Designing a minibinder against Arsenophonus lysozyme

The site on this Arsenophonus lysozyme poses a problem of mixed chemistry: its helices expose nonpolar side chains among polar and charged ones, with loops alongside. A binder has to cover nonpolar surface without stranding polar groups away from water. Here a 64-residue minibinder meets the site with its first and third helices. All structures and binding effects are computed, so however reasonable they look, they remain unmeasured predictions.

Target sequence: MKIPKKILMAMGGSALFLASNMITHFEGLRLKPYFDGGGVLSVCYGHTGKDIERNRTYTQKDCDKWLDDDLKAVKRYVDPLVKVNINTLTQAALYSFAYNVGVGNFAKSTLLKKLNANDRKGACDEMKRWVYVEGRKWKGLMTRREIESVICCGDLTHLS

Starting binder: ESGNSEDELIEMERLRKFFIRFIRLLSDSELGRKGVEEVEKAKNREEVLEALREFLRKYIKALQ

Predicted structure:
């Protein structure tokens, strides 16, 4: 456990804490840079960007800092776009989703439009459509989206 | 993808381990223990997902 649960909750970051645990599970950890399925240079927990040194092996602390910074950036971008009240679990699912698909794609999504129209179940279901890389479905993304959708609206019994 | 039972079992076990961890992050109470038990009892991927849904439903209600 990277940050004690008690300390993270005192910082008001329970959705960030949950999202970080989802992301570390989905992305896995790679200390050496690699190219992902879309050909994007990546490292650690799926960090991308021009700050990656191709021939460097990074440390756990490097990766943890990038995850923290990247996830906080996702939160800063996503939070103003959500115009309705949502619970902490839905919040965490949105952060995990936006982290993976990109905040720009999240901002333009039918998911966000449905969420802001108070259709949380429909919004959560829209996650399941985001399973393509370069026109092909990826089983790993299908599984991730199903998990994110369950966490997004797992409390909704009547909408199944 | 349609039925390689070895790959399906491996993926189900990864999902099971993640959901047990996720439930424990949310709850140390009897609700959490029962949620973990239901995930452990699940026999296939759909049952693992349903166990998590049932836990989340109860967990959210308990926060209200």
């Amino acid at each position: 456990m990277k940050i004690p649960k008690k300390i993270l909750m005192a910082m008001g970051g329970s959705a960030l804490f949950l999202a970080s645990n989802m992301i570390t599970h989905f992305e896995g950890l790679r200390l050496k840079p690699y190219f992902d399925g879309g050909g994007v240079l990546s490292v650690c927990y799926g960090h991308t960007g021009k700050d990656i040194e191709r021939n460097r092996t990074y440390t756990q602390k490097d990766c943890d800092k990038w995850l923290d910074d990247d996830l906080k950036a996702v939160k800063r971008y996503v939070d103003p776009l959500v115009k309705v009240n949502i619970n902490t679990l839905t919040q965490a699912a949105l952060y995990s989703f936006a982290y993976n698909v990109g905040v720009g794609n999240f901002a333009k999504s039918t998911l966000l439009k449905k969420l802001n129209a108070n259709d949380r179940k429909g919004a959560c279901d829209e996650m399941k459509r985001w399973v393509y890389v370069e026109g092909r479905k990826w089983k790993g993304l299908m599984t991730r989206r199903e998990i994110e959708s369950v966490i997004c609206c797992g409390d909704l019994t009547h909408l199944s | 993808e349609s039925g390689n039972s070895e790959d399906e079992l491996i993926e189900m076990e990864r999902l099971r381990k993640f959901f047990i961890r996720f439930i424990r992050l949310l709850s140390d109470s009897e609700l959490g223990r029962k949620g973990v038990e239901e995930v452990e009892k699940a026999k296939n991927r759909e049952e693992v997902l349903e166990a998590l849904r049932e836990f989340l439903r109860k967990y959210i209600k308990a926060l209200q």

Each trial is compared with the working design, the best variant so far, which is initially the starting binder.

1. Substituting L to P at position 56 and R to S at position 57 makes predicted binding far weaker. In helix 3, binder L56 rests against target L89, V150 and G154, while its neighbor R57 meets target D155. The variant has no reliable placement on the target. Proline may disrupt the helix, but the two effects cannot be separated.

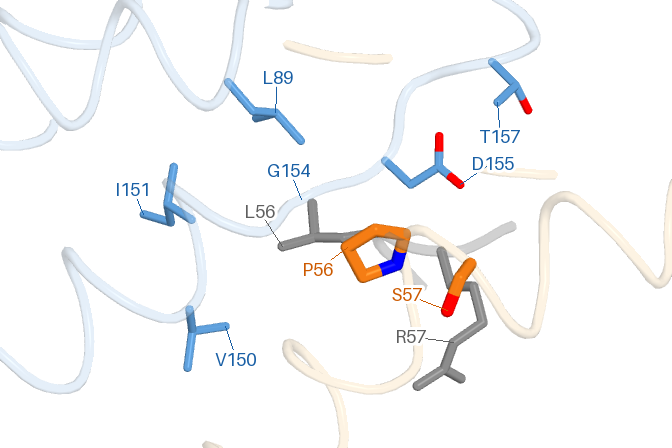
Substitutions L to P at position 56 and R to S at position 57 near target L89, V150 and D155, with old side chains gray, new ones orange and target residues blue. Here and below, any dashes link polar atoms that lie close in one sampled model; the discussion ignores those that don't recur across predictions.

2. With L to Y at position 56 alone, the modelled interaction gets much weaker. No dependable bound arrangement emerges. Tyrosine's ring and hydroxyl probably fit poorly in the space leucine occupies between target L89 and V150.

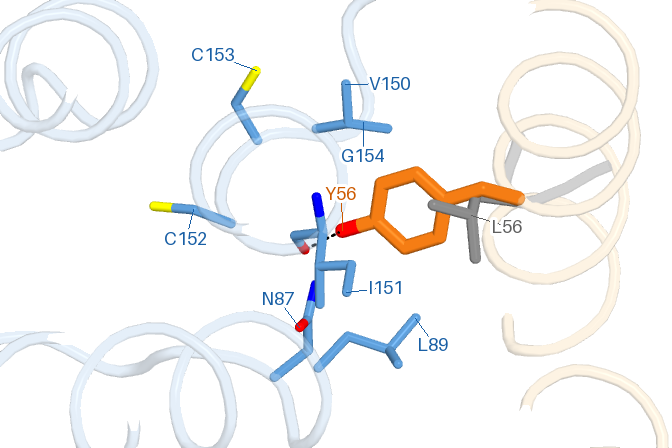
L to Y at position 56, near target L89, V150 and G154.

3. Changing R to K at position 24 leaves predicted binding about the same. Neither side chain makes lasting contact with the target from this helix 1 position, and the positive charge is conserved. The working design keeps arginine.

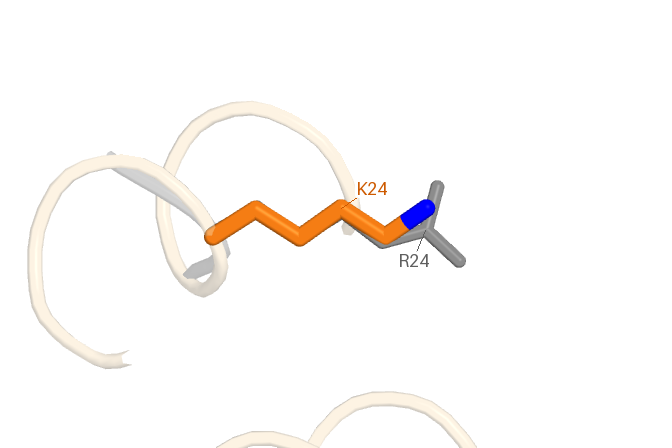
R to K at position 24, with no target residue close enough to draw.

4. Combining R to M at position 53 with L to Y at position 56 is computed to be highly unfavorable. Both original residues touch target V150, and the variant cannot be placed with confidence. Tyrosine alone suffices for a large loss in trial 2, so methionine's effect is unknown.

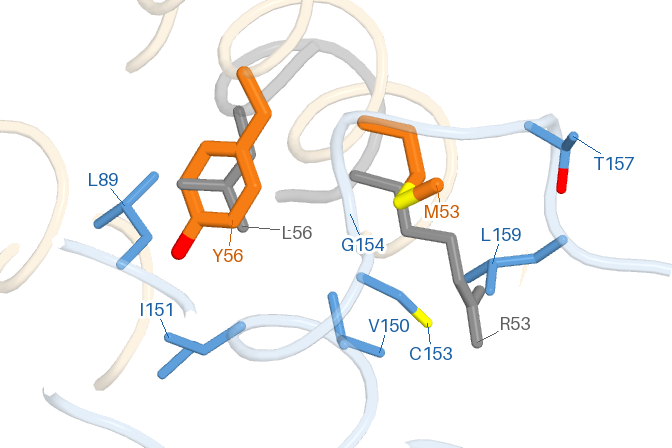
R to M at position 53 and L to Y at position 56, near target L89, V150 and G154.

5. The variant with L to W at position 26 is expected to be a far weaker binder. Binder L26, in helix 1, nestles against target L18 and L89. With tryptophan the binding geometry becomes uncertain, suggesting that its double ring is too bulky for this nonpolar spot.

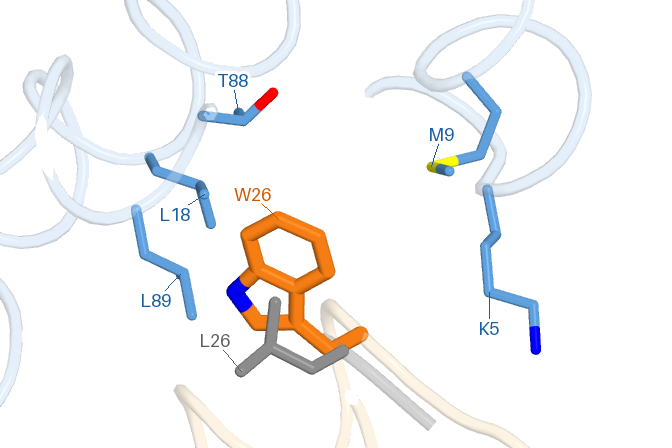
L to W at position 26, near target K5, L18 and L89.

6. Together, F to Q at position 18 and R to L at position 45 make the modelled interaction much weaker. Binder F18 covers target M22 and H25, and binder R45 forms a salt bridge with target E146. Without the ring and the charge, no convincing complex is predicted; either loss could be responsible.

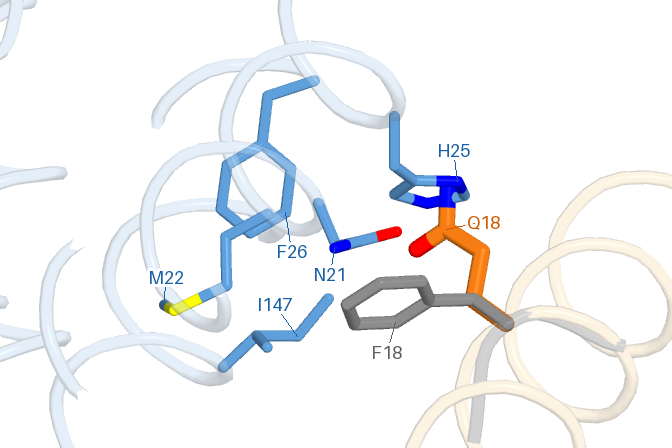
F to Q at position 18, laid onto the earlier design's pose near target M22 and H25.

7. For L to R at position 25, predicted binding is weaker. Arginine still lies against target F17 and N21, but the backbone hydrogen bond to target K5 disappears. A positive charge may be unwelcome beside that lysine and the nonpolar ring.

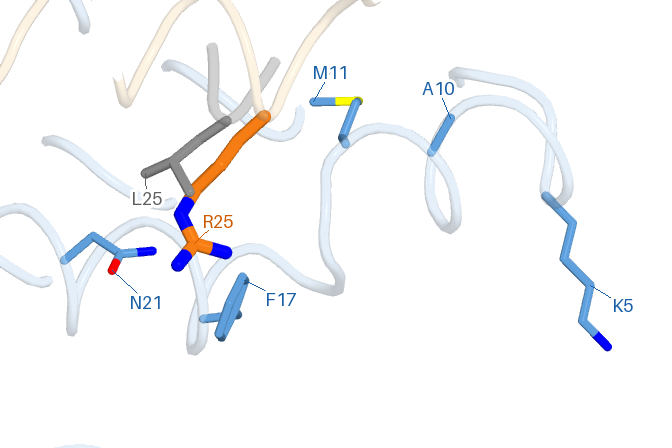
L to R at position 25, near target K5, F17 and N21.

8. Substituting L to I at position 26 is computed to be unfavorable. Isoleucine keeps contact with target L18 but misses target L89, which also loses touch with binder L56. Since the two side chains are isomers, shape is the likely cause: branching next to the backbone changes where the carbons reach.

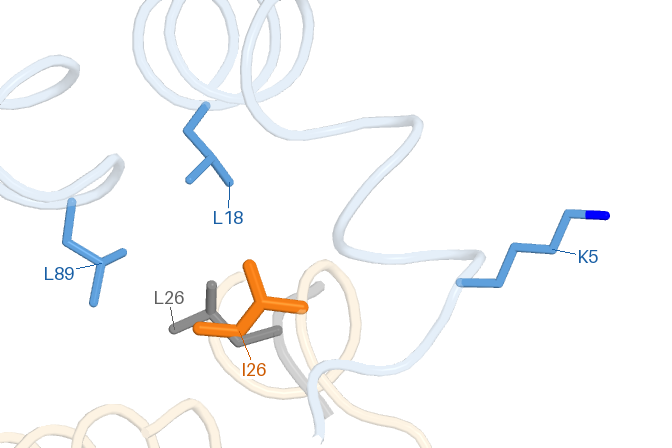
L to I at position 26, near target L18 and L89.

9. With E to Q at position 11 and R to L at position 53, predicted binding is far weaker. Binder E11 hydrogen-bonds to target T143, and binder R53 leans on target V150. The variant's placement is too uncertain to read new contacts, and neither substitution can be singled out.

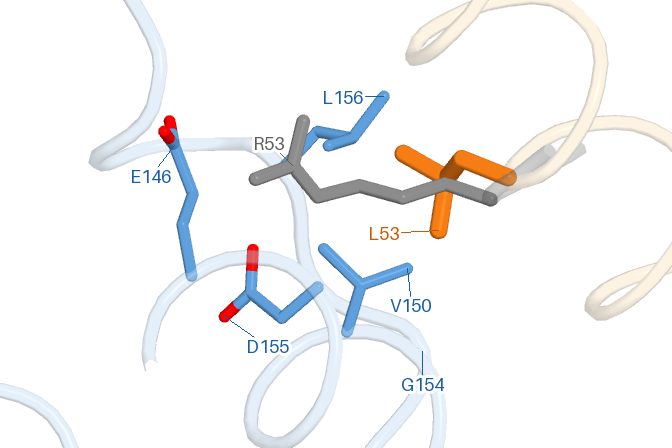
R to L at position 53, near target E146, V150 and G154.

10. Changing R to Q at position 57 leaves the modelled interaction essentially unchanged. Glutamine stays against target D155 and adds a hydrogen bond to the backbone of target L156, while binder R14 gains one to the backbone of target H25. These bonds may merely replace bonds to water. The substitution is not kept.

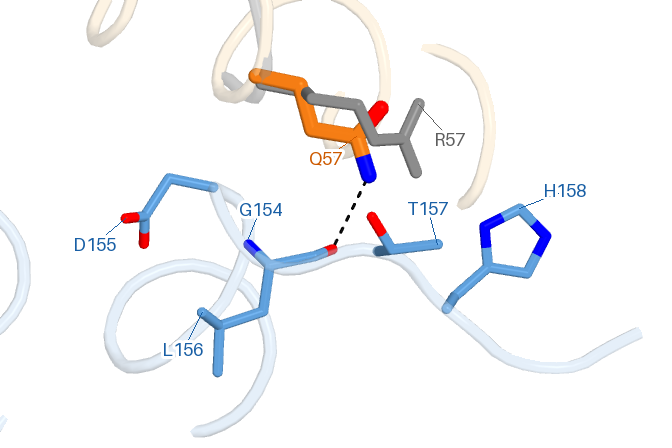
R to Q at position 57, near target D155 and L156.

11. Pairing L to M at position 25 with R to K at position 45 makes predicted binding stronger. Flexible methionine adds target L18 to the contacts with F17 and N21, though the backbone bond to target K5 goes. Lysine gives up the salt bridge to target E146 and only grazes target T143. Broader nonpolar packing could outweigh these losses, but neither change is tested alone. Both enter the working design.

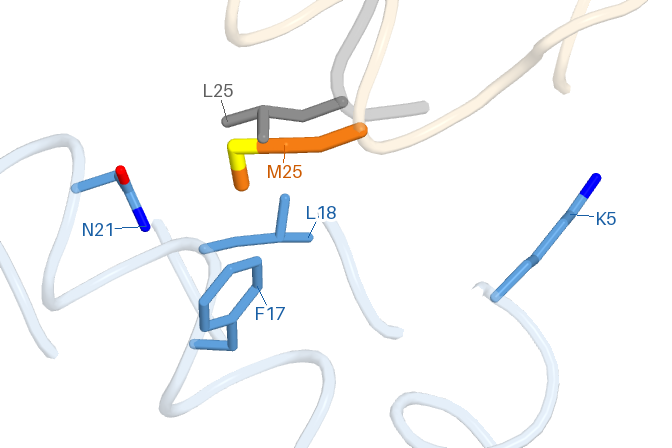
L to M at position 25, near target F17, L18 and N21.

12. After K to N at position 45, the modelled interaction gets much weaker. The faint contact with target T143 vanishes, and binder Y59 parts from target L89. These small changes do not readily explain so large an effect; asparagine's low helix propensity may contribute.

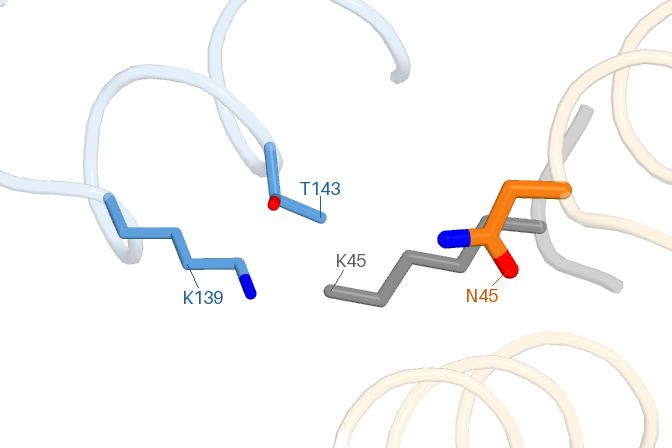
K to N at position 45, near target K139 and T143.

13. Substituting I to M at position 60 is computed to be favorable. This helix 3 residue keeps target L89 and D155 and now also touches target N87, although binder Y59 loses its contact with target L89. A longer, unbranched chain plausibly follows the loop surface better. Methionine is carried forward.

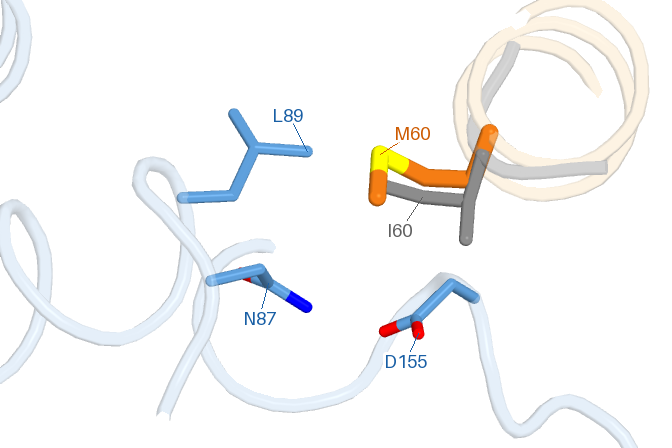
I to M at position 60, near target N87, L89 and D155.

14. The variant with L to T at position 15 is expected to be a stronger binder. In helix 1, leucine touches target T143 and I147, whereas threonine keeps only I147. Binder E11, R53 and R57 gain contacts with target T143, G154 and D155, respectively, while binder L49 leaves target I147. The smaller side chain may let the helices settle differently. Threonine joins the working design.

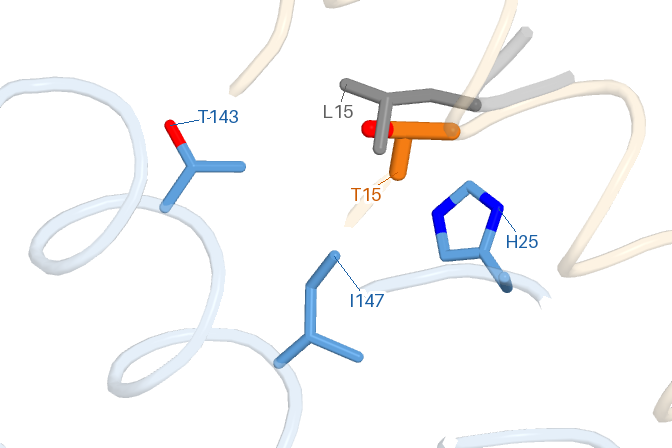
L to T at position 15, near target T143 and I147.

15. With F to L at position 18, predicted binding is weaker. The side chain retains target H25 but trades target M22 for F26 and I147. Binder L56 loses target I151, while binder E11 gains a hydrogen bond to target T143. The broad ring apparently covers this patch better, and it stays.

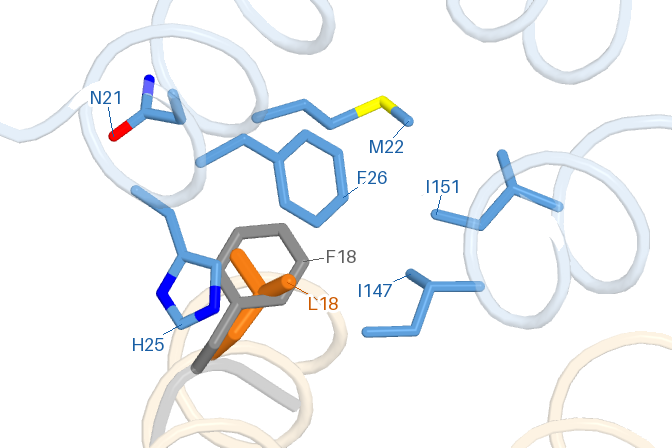
F to L at position 18, near target M22, H25, F26 and I147.

16. Combining F to Q at position 19 with L to V at position 56 is computed to be strongly unfavorable. Binder F19 sits against target I147, and binder L56 against target L89, V150, I151 and G154. The variant yields no trustworthy bound structure. Added polarity at one position, shorter reach at the other, or both could undermine the packing.

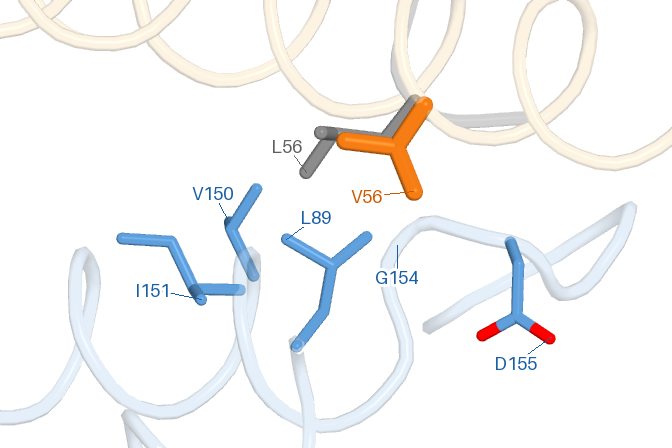
L to V at position 56, laid onto the earlier design's pose near target L89, V150 and I151.

17. The modelled interaction gets far weaker with L to V at position 26 and R to Q at position 57. Valine touches target L18 but loses L89; glutamine keeps target D155 and again bonds to the backbone of target L156. Trials 8 and 10 point toward valine as the cause, though they use an earlier working design.

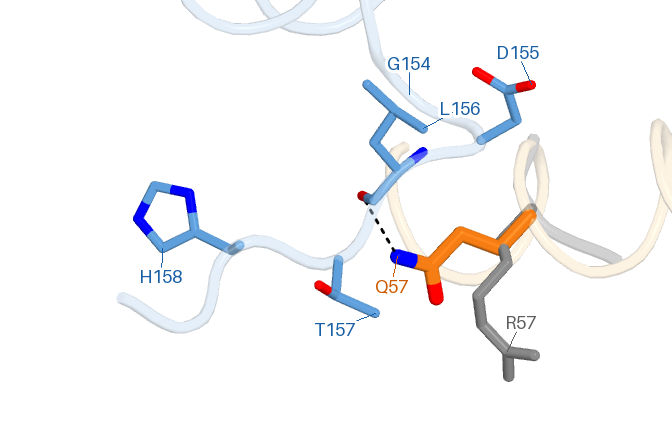
R to Q at position 57, beside target D155, L156 and T157.

18. With M to I at position 25 and L to M at position 52, predicted binding is stronger. Each position keeps its partners: target F17 and N21 for the first, target V150 for the second. Elsewhere, binder D7 meets target K139, binder F18 reaches target F26, and binder E11 hydrogen-bonds to target T143. Binder E8 loses its salt bridge to target K139, and binder R14 lets go of target H25. These scattered shifts identify no single cause. Both substitutions are kept.

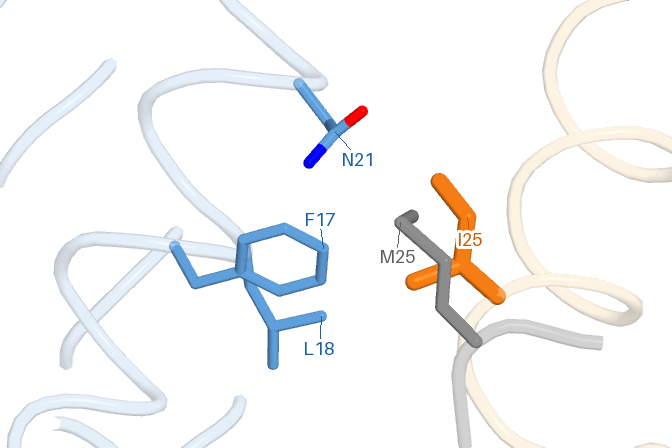
M to I at position 25, near target F17, L18 and N21.

The design from trial 18 is the best of the series and is expected to be a far stronger binder than the start, from which it differs by T15, I25, K45, M52 and M60. Its interface is predicted with confidence, and in this model binder K45 does form a salt bridge with target E146.

Final binder: ESGNSEDELIEMERTRKFFIRFIRILSDSELGRKGVEEVEKAKNKEEVLEAMREFLRKYMKALQ

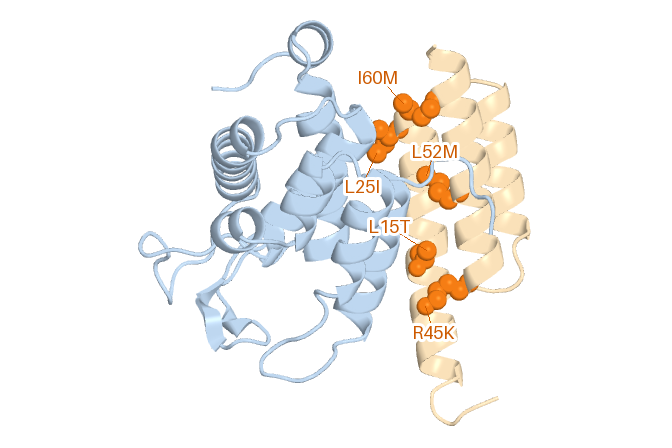
The final complex, with the target pale blue, the binder pale orange and side chains that differ from the start as orange spheres.

The predictions favor a closely fitted nonpolar center. On helix 1, binder F18, F19 and F22 spread aromatic rings over a target patch that includes M22, I147 and I151, though only F18 is tested alone and F22 is never varied. Leucine is preferred at binder position 26, where it spans target L18 and L89, and at position 56 in helix 3, against target V150, I151 and G154.

Around that center, the models favor small threonine at binder position 15, flexible methionine at 60, and isoleucine at 25 paired with methionine at 52. The polar edge retains binder E11 facing target T143 and a long, positive side chain at position 45 near target E146. The predictions argue against bulky rings or branching next to the backbone in place of binder L26 and probably L56, and against leucine at 18, arginine at 25 or asparagine at 45. Proline within helix 3 is also suspect, and extra hydrogen bonds at the rim do not by themselves ensure stronger predicted binding.